User: Which surface of this phage tail assembly protein from Mycobacteroides chelonae does my nanobody cover?

Target: MSNVFTLDSYREEVEREFAPFKLQITEDVTLTLRNLIRIPETKRKKAFSLIEELQDVKASDSRDISDNGDSLDLAAAIGLQLIPLVADNETVANQLVEAIRDDVPLIMKVLEGWMEATQVGEATSSEG

Starting nanobody: EVQLVESGGGLVQAGGSLRLSCVASGITTAFSKRAWYRQPPGNERDWVATISITGTKYADSVKGRFTVSRDNAKNTLYLQMNSLEPEDTATYYCWDAWYNIWGQGTLVTVSS

Computed backbone of the complex, before any changes:
């Protein structure tokens, strides 16, 4: 029957639709950060809590430079906790964390890349 | 290039309903924290409702009357406002937490 579908073909569709964010750390090492919907159940509550906190801290107003430069630093610190939690390989994730922990702009760039890639119904497909 | 545009405001009688829309362009929306705020004439901007990956939250003054929702396929945030009161008169603003950007607002006037 032409209507028979395979579990493997559905699995492939889900993998494409909810693709992970991939970042080449070195020529031989690539980090994979899971799509938000693919975070394992055991890590989901913590991950969602950190994501919520990250957005709150990032959105806190930094227009007053006298005391708000710290909000981006705090967002970066939260992001460093989040990276190993959502990665599919903790060893590679910790390698990245150690490499970038003192570079706030770079940490934020990694988080931005992941947040944009992890969205269901990706912005590029809905921008029409 | 990232923009939020509100619409759906207007004049409505007390007890009536309106649905506000906020269309986002150039940003991802599935898990971005989004909120509605309002600014009554001559007053400060007040928080109304928030939608995020952990759920929805409402200001006490609108609980049970307003509902925030989103349509990810249309990149649109909604605010359904029921049982409107003259005190709901305000300019309503859409906000995205990740980019910390605001729309230009849409005016809602509730007449008695």
């Amino acid at each position: 029957m032409s209507n028979v579908f395979t579990l493997d073909s559905y699995r492939e569709e889900v993998e494409r639709e909810f693709a992970p964010f991939k970042l080449q750390i070195t020529e031989d090492v690539t980090l994979t950060l899971r799509n938000l919907i693919r975070i394992p159940e055991t890590k989901r509550k913590k991950a969602f809590s950190l994501i919520e906190e990250l957005q709150d801290v990032k959105a806190s107003d930094s227009r007053d430079i006298s005391d708000n430069g710290d909000s981006l630093d705090l967002a970066a610190a939260i992001g460093l906790q989040l990276i190993p939690l959502v990665a599919d390989n903790e060893t590679v994730a910790n390698q990245l964390v150690e490499a970038i922990r003192d570079d706030v702009p770079l940490i934020m760039k990694v988080l931005e890349g992941w947040m944009e890639a992890t969205q269901v119904g990706e912005a590029t497909s809905s921008e029409g | 290039e990232v923009q939020l545009v509100e619409s759906g405001g207007g004049l409505v009688q007390a007890g009536g309903s309106l649905r506000l829309s906020c269309v986002a362009s150039g940003i991802t929306t599935a898990f971005s924290k989004r909120a509605w705020y309002r600014q009554p004439p001559g007053n400060e901007r007040d928080w109304v409702a928030t939608i995020s990956i952990t759920g929805t939250k409402y200001a006490d003054s609108v609980k049970g009357r307003f509902t925030v929702s989103r349509d990810n396929a249309k990149n649109t945030l909604y605010l359904q406002m029921n049982s409107l009161e003259p005190e709901d008169t305000a300019t309503y603003y859409c906000w995205d937490a990740w980019y910390n950007i605001w729309g230009q607002g849409t005016l809602v006037t509730v007449s008695s």

Expert: It covers a mostly helical face, where the target's hydrophobic L36, F48 and M115 lie among acidic E52, D56, E112 and E116, beside a loop carrying T118, Q119 and V120. Numbering runs sequentially along each chain. All structures and outcomes here are computed, with no binder made or tested.

User: What do the nanobody mutations F31W and S52P do?

Expert: In CDR1, F31 contacts target L36 and T118 and makes a backbone hydrogen bond with Q55. In CDR2, S52 hydrogen-bonds to target E52. The mutant ranks far worse, with no reliable pose. Tryptophan may be too bulky, and proline lacks serine's hydroxyl.

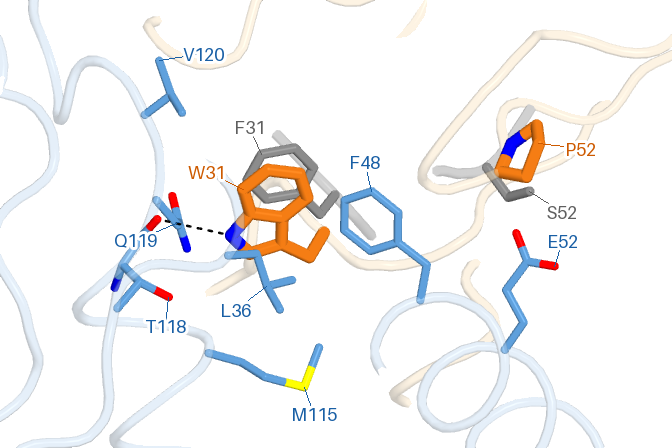
F31W and S52P near target L36 and E52, with old side chains gray, new ones orange and target residues blue. The close-ups each come from a single predicted structure, whose polar contacts are dashed; the text counts only contacts that most of the models share.

User: And T29K with A97S?

Expert: T29 has no steady partner, while CDR3's A97 grazes target Q55 and A59. Computed binding goes down sharply and the pose is uncertain, which those sparse contacts don't explain.

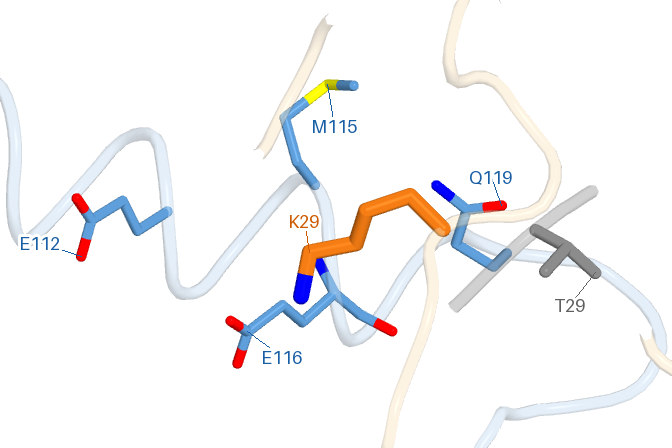
T29K overlaid on the earlier pose, near target M115 and E116.

User: What about F31Y and W98M?

Expert: F31 meets target L36, and W98 nestles against target L54, K58, L111, E112 and M115. This mutant is predicted to bind far worse and lacks a convincing pose. Methionine may not replace the broad ring, or tyrosine's hydroxyl may fit poorly.

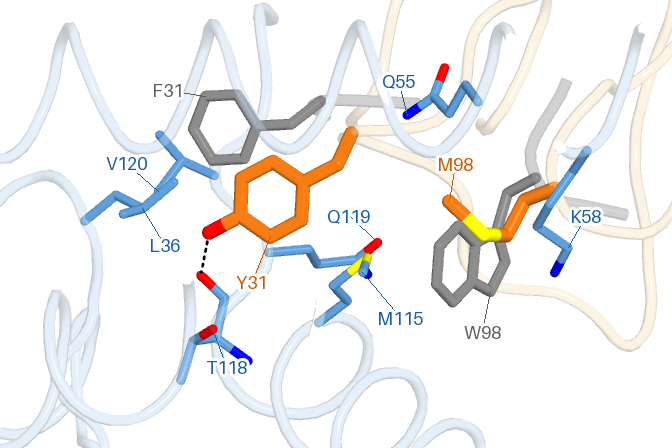
F31Y and W98M near target L36, K58 and M115.

User: I27L, K33D and T54R?

Expert: I27 has no regular contact, K33 forms salt bridges with target E52 and D56, and T54 brushes target F48 and E52. The mutant ranks far worse, without a dependable pose. Those acids probably repel aspartate, though its effect isn't isolated.

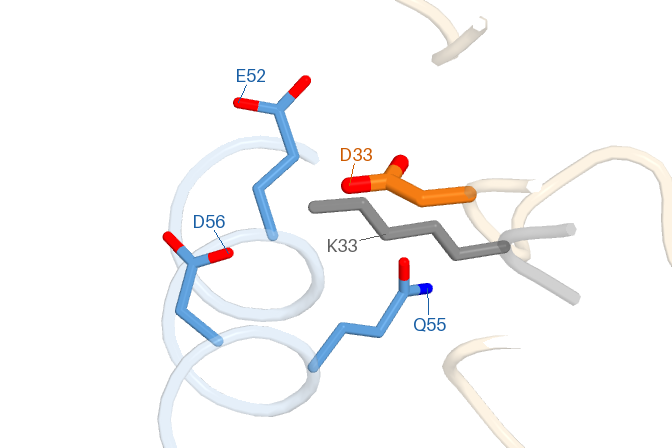
K33D near target E52, Q55 and D56.

User: How about F31W, K33L and A97L?

Expert: All three original residues adjoin target Q55, with K33 also pairing with the acids. Computed binding falls steeply, and no clear pose emerges. Leucine cannot form salt bridges, and the larger side chains at 31 and 97 may crowd the interface.

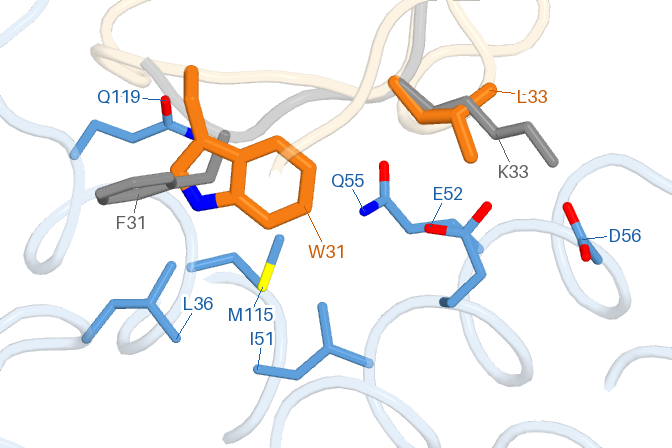
F31W and K33L overlaid on the earlier pose, near target L36, E52 and D56.

User: A30F with F31T?

Expert: A30 rests against target Q119 and V120, and F31 against L36 and T118. The pair ranks worse. F30 reaches target I37 and V120, while T31 keeps L36 and Q55. Losing the loop contacts with T118 and Q119 may be the cost.

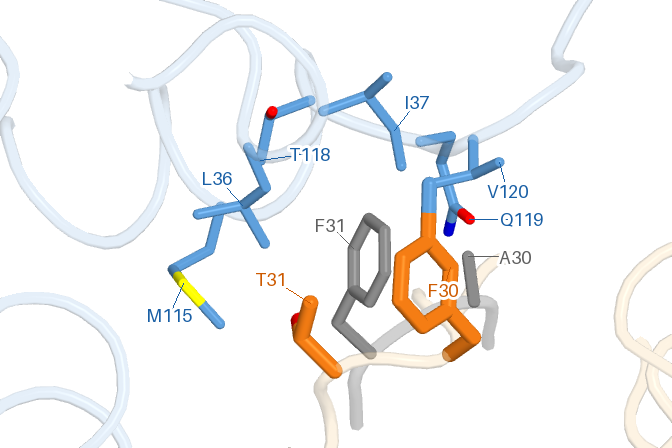
A30F and F31T near target L36, I37 and V120.

User: What happens with G26V, I27M and W98D?

Expert: G26 and I27 make no lasting contact, whereas W98 spans target helices at K58 and M115. Predicted binding is far worse, with no trustworthy pose. A small acid near target E112 is probably a poor substitute for tryptophan.

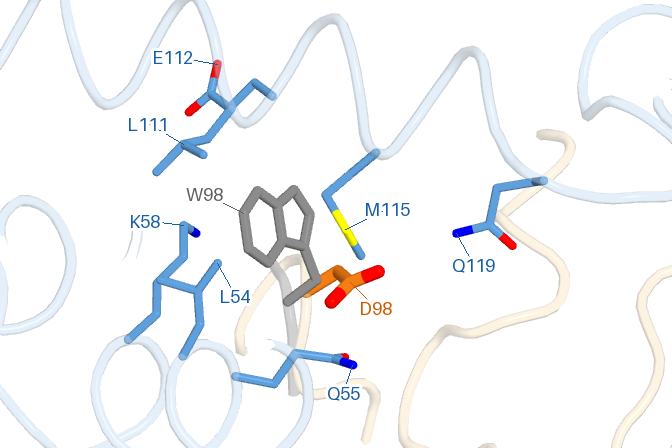
W98D overlaid on the earlier pose, near target K58, E112 and M115.

User: T28V, Y99W and N100A?

Expert: Y99 hydrogen-bonds to target E116, which T28 skims, and N100 lightly meets target A59. This mutant ranks far worse and cannot be placed reliably. Removing three polar groups may leave this edge poorly matched.

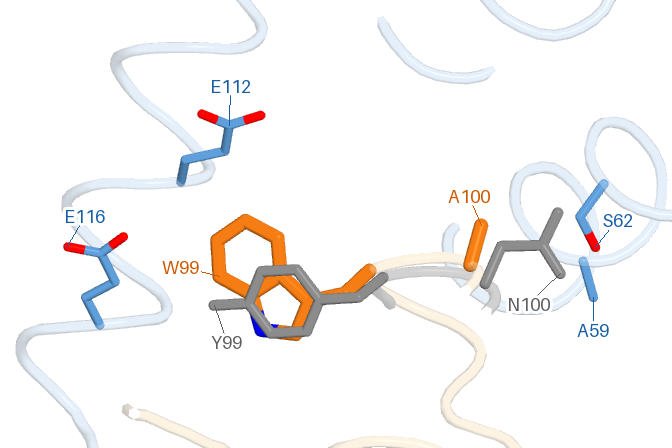
Y99W and N100A near target A59 and E116.

User: And F31S with K33R?

Expert: F31 covers target L36, and K33 bridges target E52 and D56. Computed binding drops a long way, leaving the pose unresolved. Serine may offer too little hydrophobic surface, or arginine may have the wrong shape despite keeping the charge.

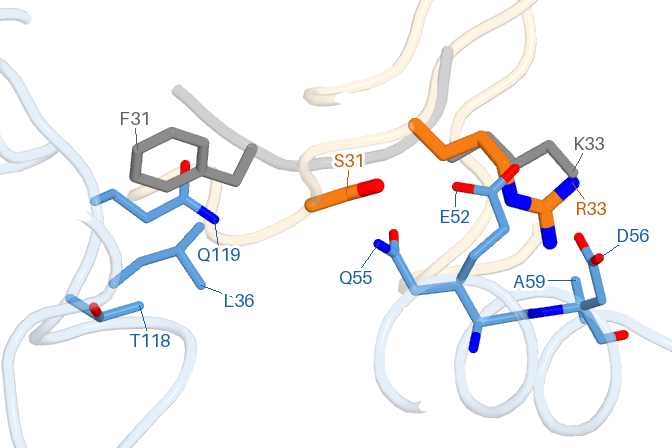
F31S and K33R overlaid on the earlier pose, near target L36, E52 and D56.

User: What about A30Q with F31V?

Expert: A30 lies against target Q119 and V120, and F31 against L36 and T118. The mutant is predicted to bind better and becomes the best design so far. V31 keeps the Q55 bond and contacts target M115, T118 and V120, while Q30 only grazes V120. Binder T29 gains a hydrogen bond to M115's backbone. Compact, nonpolar valine may let CDR1 settle closer, though either mutation could contribute.

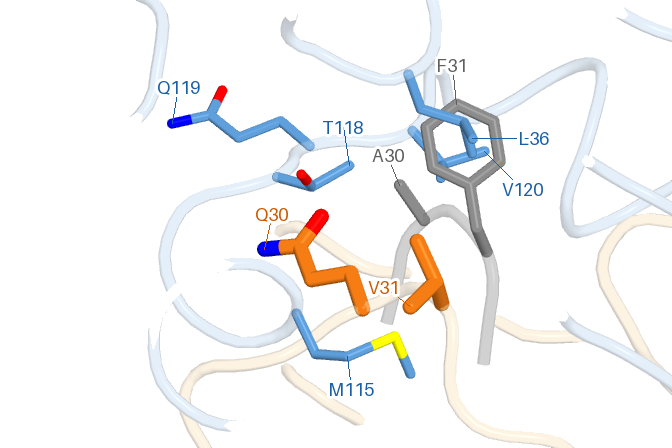
A30Q and F31V near target M115, T118 and V120.

User: On that design, K33H and T56H?

Expert: K33 still pairs with target E52 and D56, while T56 has no stable partner. The result ranks far worse, with no settled pose. Histidine, shorter and mostly neutral, probably cannot sustain the salt bridges.

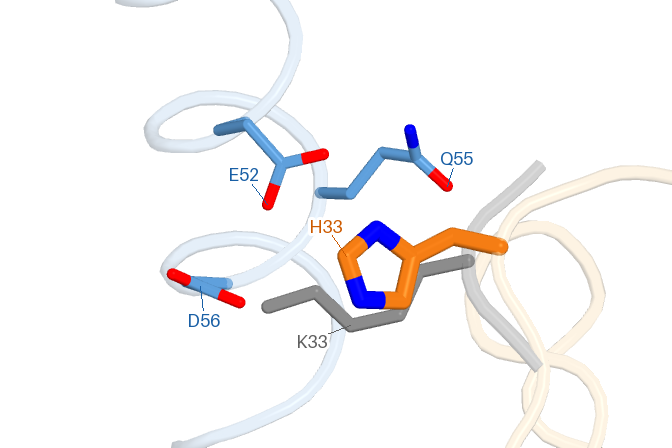
K33H overlaid on the earlier pose, near target E52 and D56.

User: T28K, V31F and T54N?

Expert: T28 skims target E116, V31 contacts M115, T118 and V120, and T54 leans on E52. Computed binding goes down. The pose shifts: K28 brushes target Q119, F31 meets L36, T118 and Q119, and N54 hydrogen-bonds to E52. Binder T29 loses its M115 bond and I53 its L36 contact, perhaps because phenylalanine displaces CDR1.

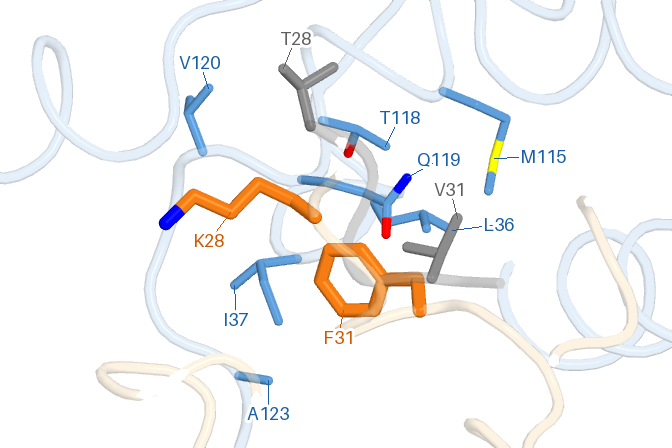
V31F and T28K near target L36, T118 and Q119.

User: How do Q30D, T54R and A97G fare?

Expert: Q30 grazes target V120, T54 rests on E52, and A97 brushes Q55 and A59. The mutant ranks far worse, its placement uncertain. Arginine might be too long here, even beside an acid.

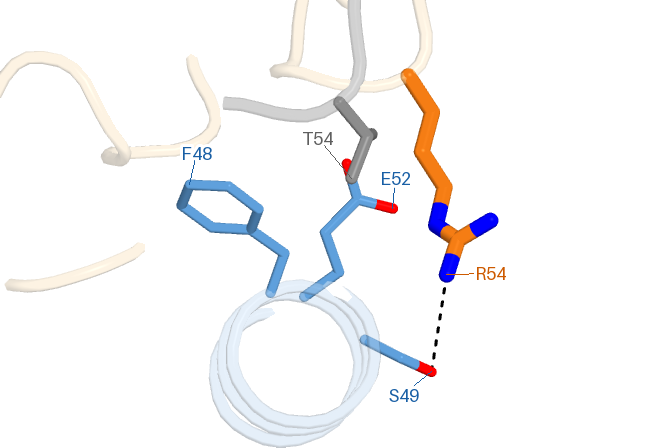
T54R near target F48, S49 and E52.

User: V31F with T54R?

Expert: V31 sits against target M115 and the loop, and T54 against target E52. Predicted binding is far worse, without a credible pose. Both replacements add bulk, so crowding is plausible.

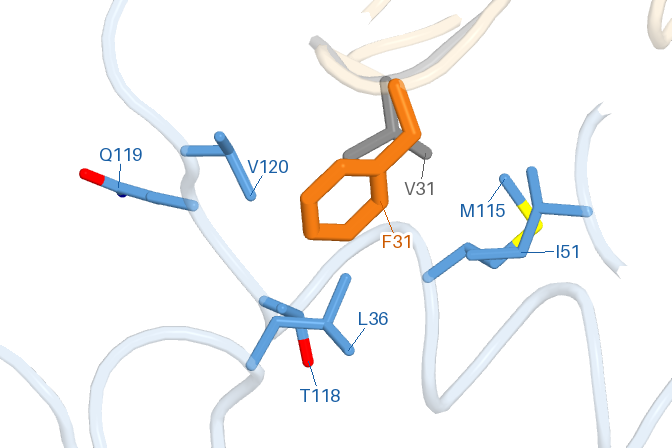
V31F near target L36, M115 and V120.

User: And T29Y with T54F?

Expert: T29 bonds to target M115's backbone and touches E116, while T54 contacts target E52. Computed binding goes far down, and no firm pose results. Aromatic rings may not fit where the threonines sit.

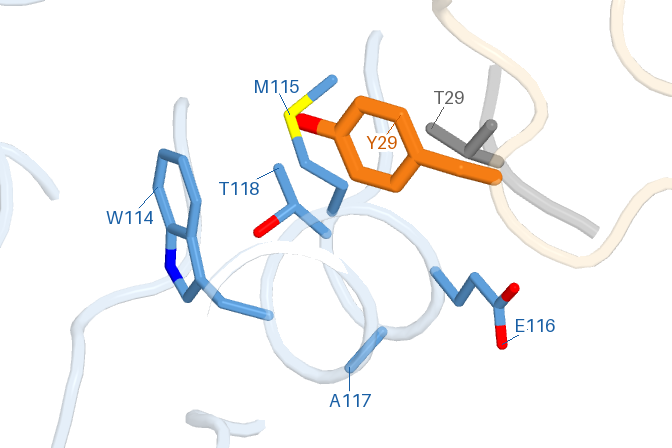
T29Y overlaid on the earlier pose, near target M115 and E116.

User: What about V31F and Y99R?

Expert: V31 contacts target M115, T118 and V120, and Y99 bonds to target E116. This mutant ranks worse. R99 forms salt bridges with target E112 and E116, but F31 trades M115 and V120 for L36, and binder T29 loses E116. The new charge pairs may not offset a poorer CDR1 fit.

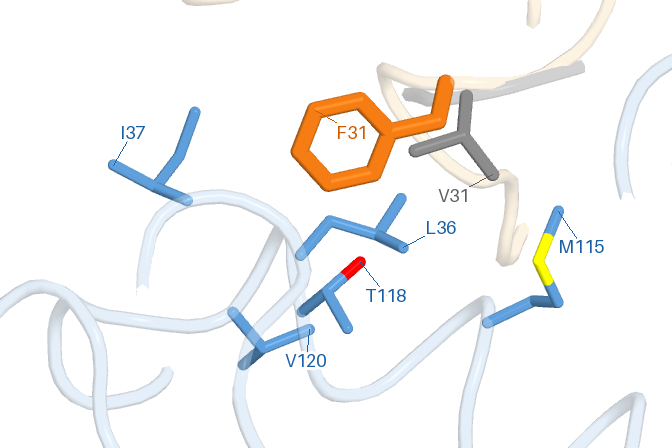
V31F near target L36, M115 and T118.

User: T28K, S32D and T54N?

Expert: T28 and S32 lightly touch target E116 and Q55, respectively, and T54 leans on E52. Computed binding goes up, making this the best design so far. K28 lies against target E116, D32 grazes Q55 and M115, and N54 hydrogen-bonds to E52 and F48's backbone. These gains may outweigh the hydrogen bonds that binder T29 and Y99 lose. T28K and T54N rank worse alongside V31F, so keeping valine, adding D32 or both seems to matter.

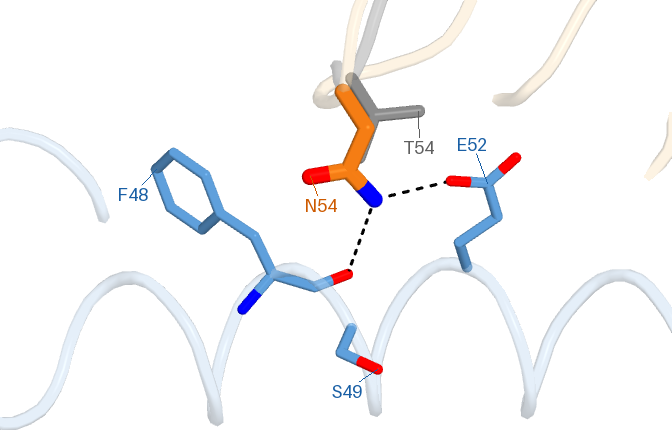
T54N near target F48, S49 and E52.

User: From there, K28T, Q30D and N54R?

Expert: K28 contacts target E116, Q30 meets Q119, and N54 bonds to F48 and E52. The mutant is predicted to bind far worse, with no reliable pose. Arginine probably cannot reproduce asparagine's close hydrogen bonds, though the other mutations may also hurt.

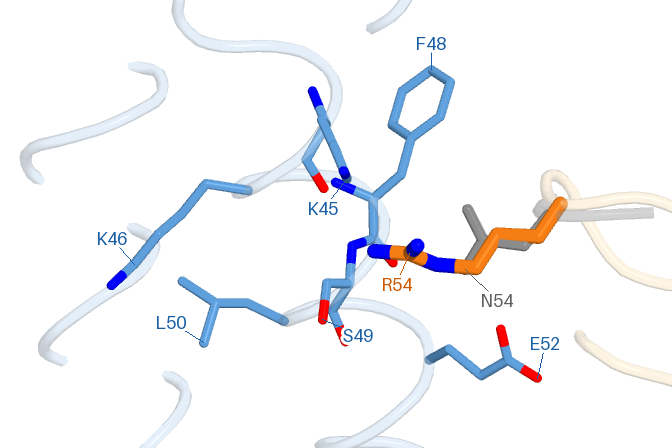
N54R overlaid on the earlier pose, near target F48 and E52.

User: Which design ranks best overall?

Expert: The one carrying T28K, A30Q, F31V, S32D and T54N ranks far better than the start, with moderate confidence in its predicted interface.

Its sequence: EVQLVESGGGLVQAGGSLRLSCVASGIKTQVDKRAWYRQPPGNERDWVATISINGTKYADSVKGRFTVSRDNAKNTLYLQMNSLEPEDTATYYCWDAWYNIWGQGTLVTVSS

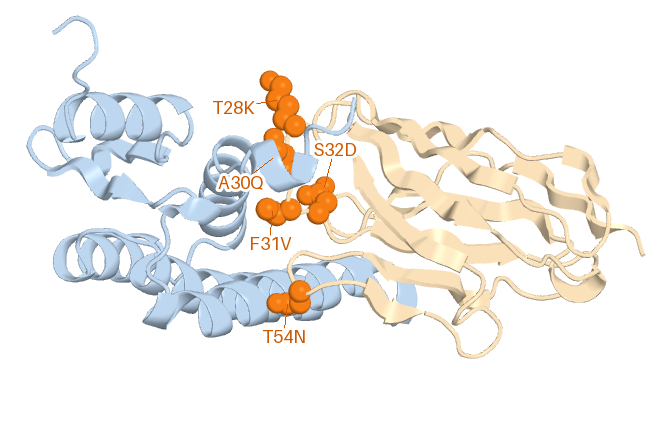
The final complex, with the target pale blue, the binder pale orange and mutated side chains as orange spheres.

User: What does this target want from a binder?

Expert: The predictions favor lysine at binder position 33 for target E52 and D56, and tryptophan at 98 between the helices. They favor compact, hydrophobic valine at 31 near target L36 and M115. In CDR2, they favor small hydrogen-bonding residues at 52 and 54 facing target E52, with hydrophobic I53 against L36 and F48. Binder K28 and T29 line the edge at target E116.

They disfavor replacing K33 or W98, aromatics at 31, and bulky residues at 29 or 54. Every mutant combines changes, so these preferences for individual positions remain inferences.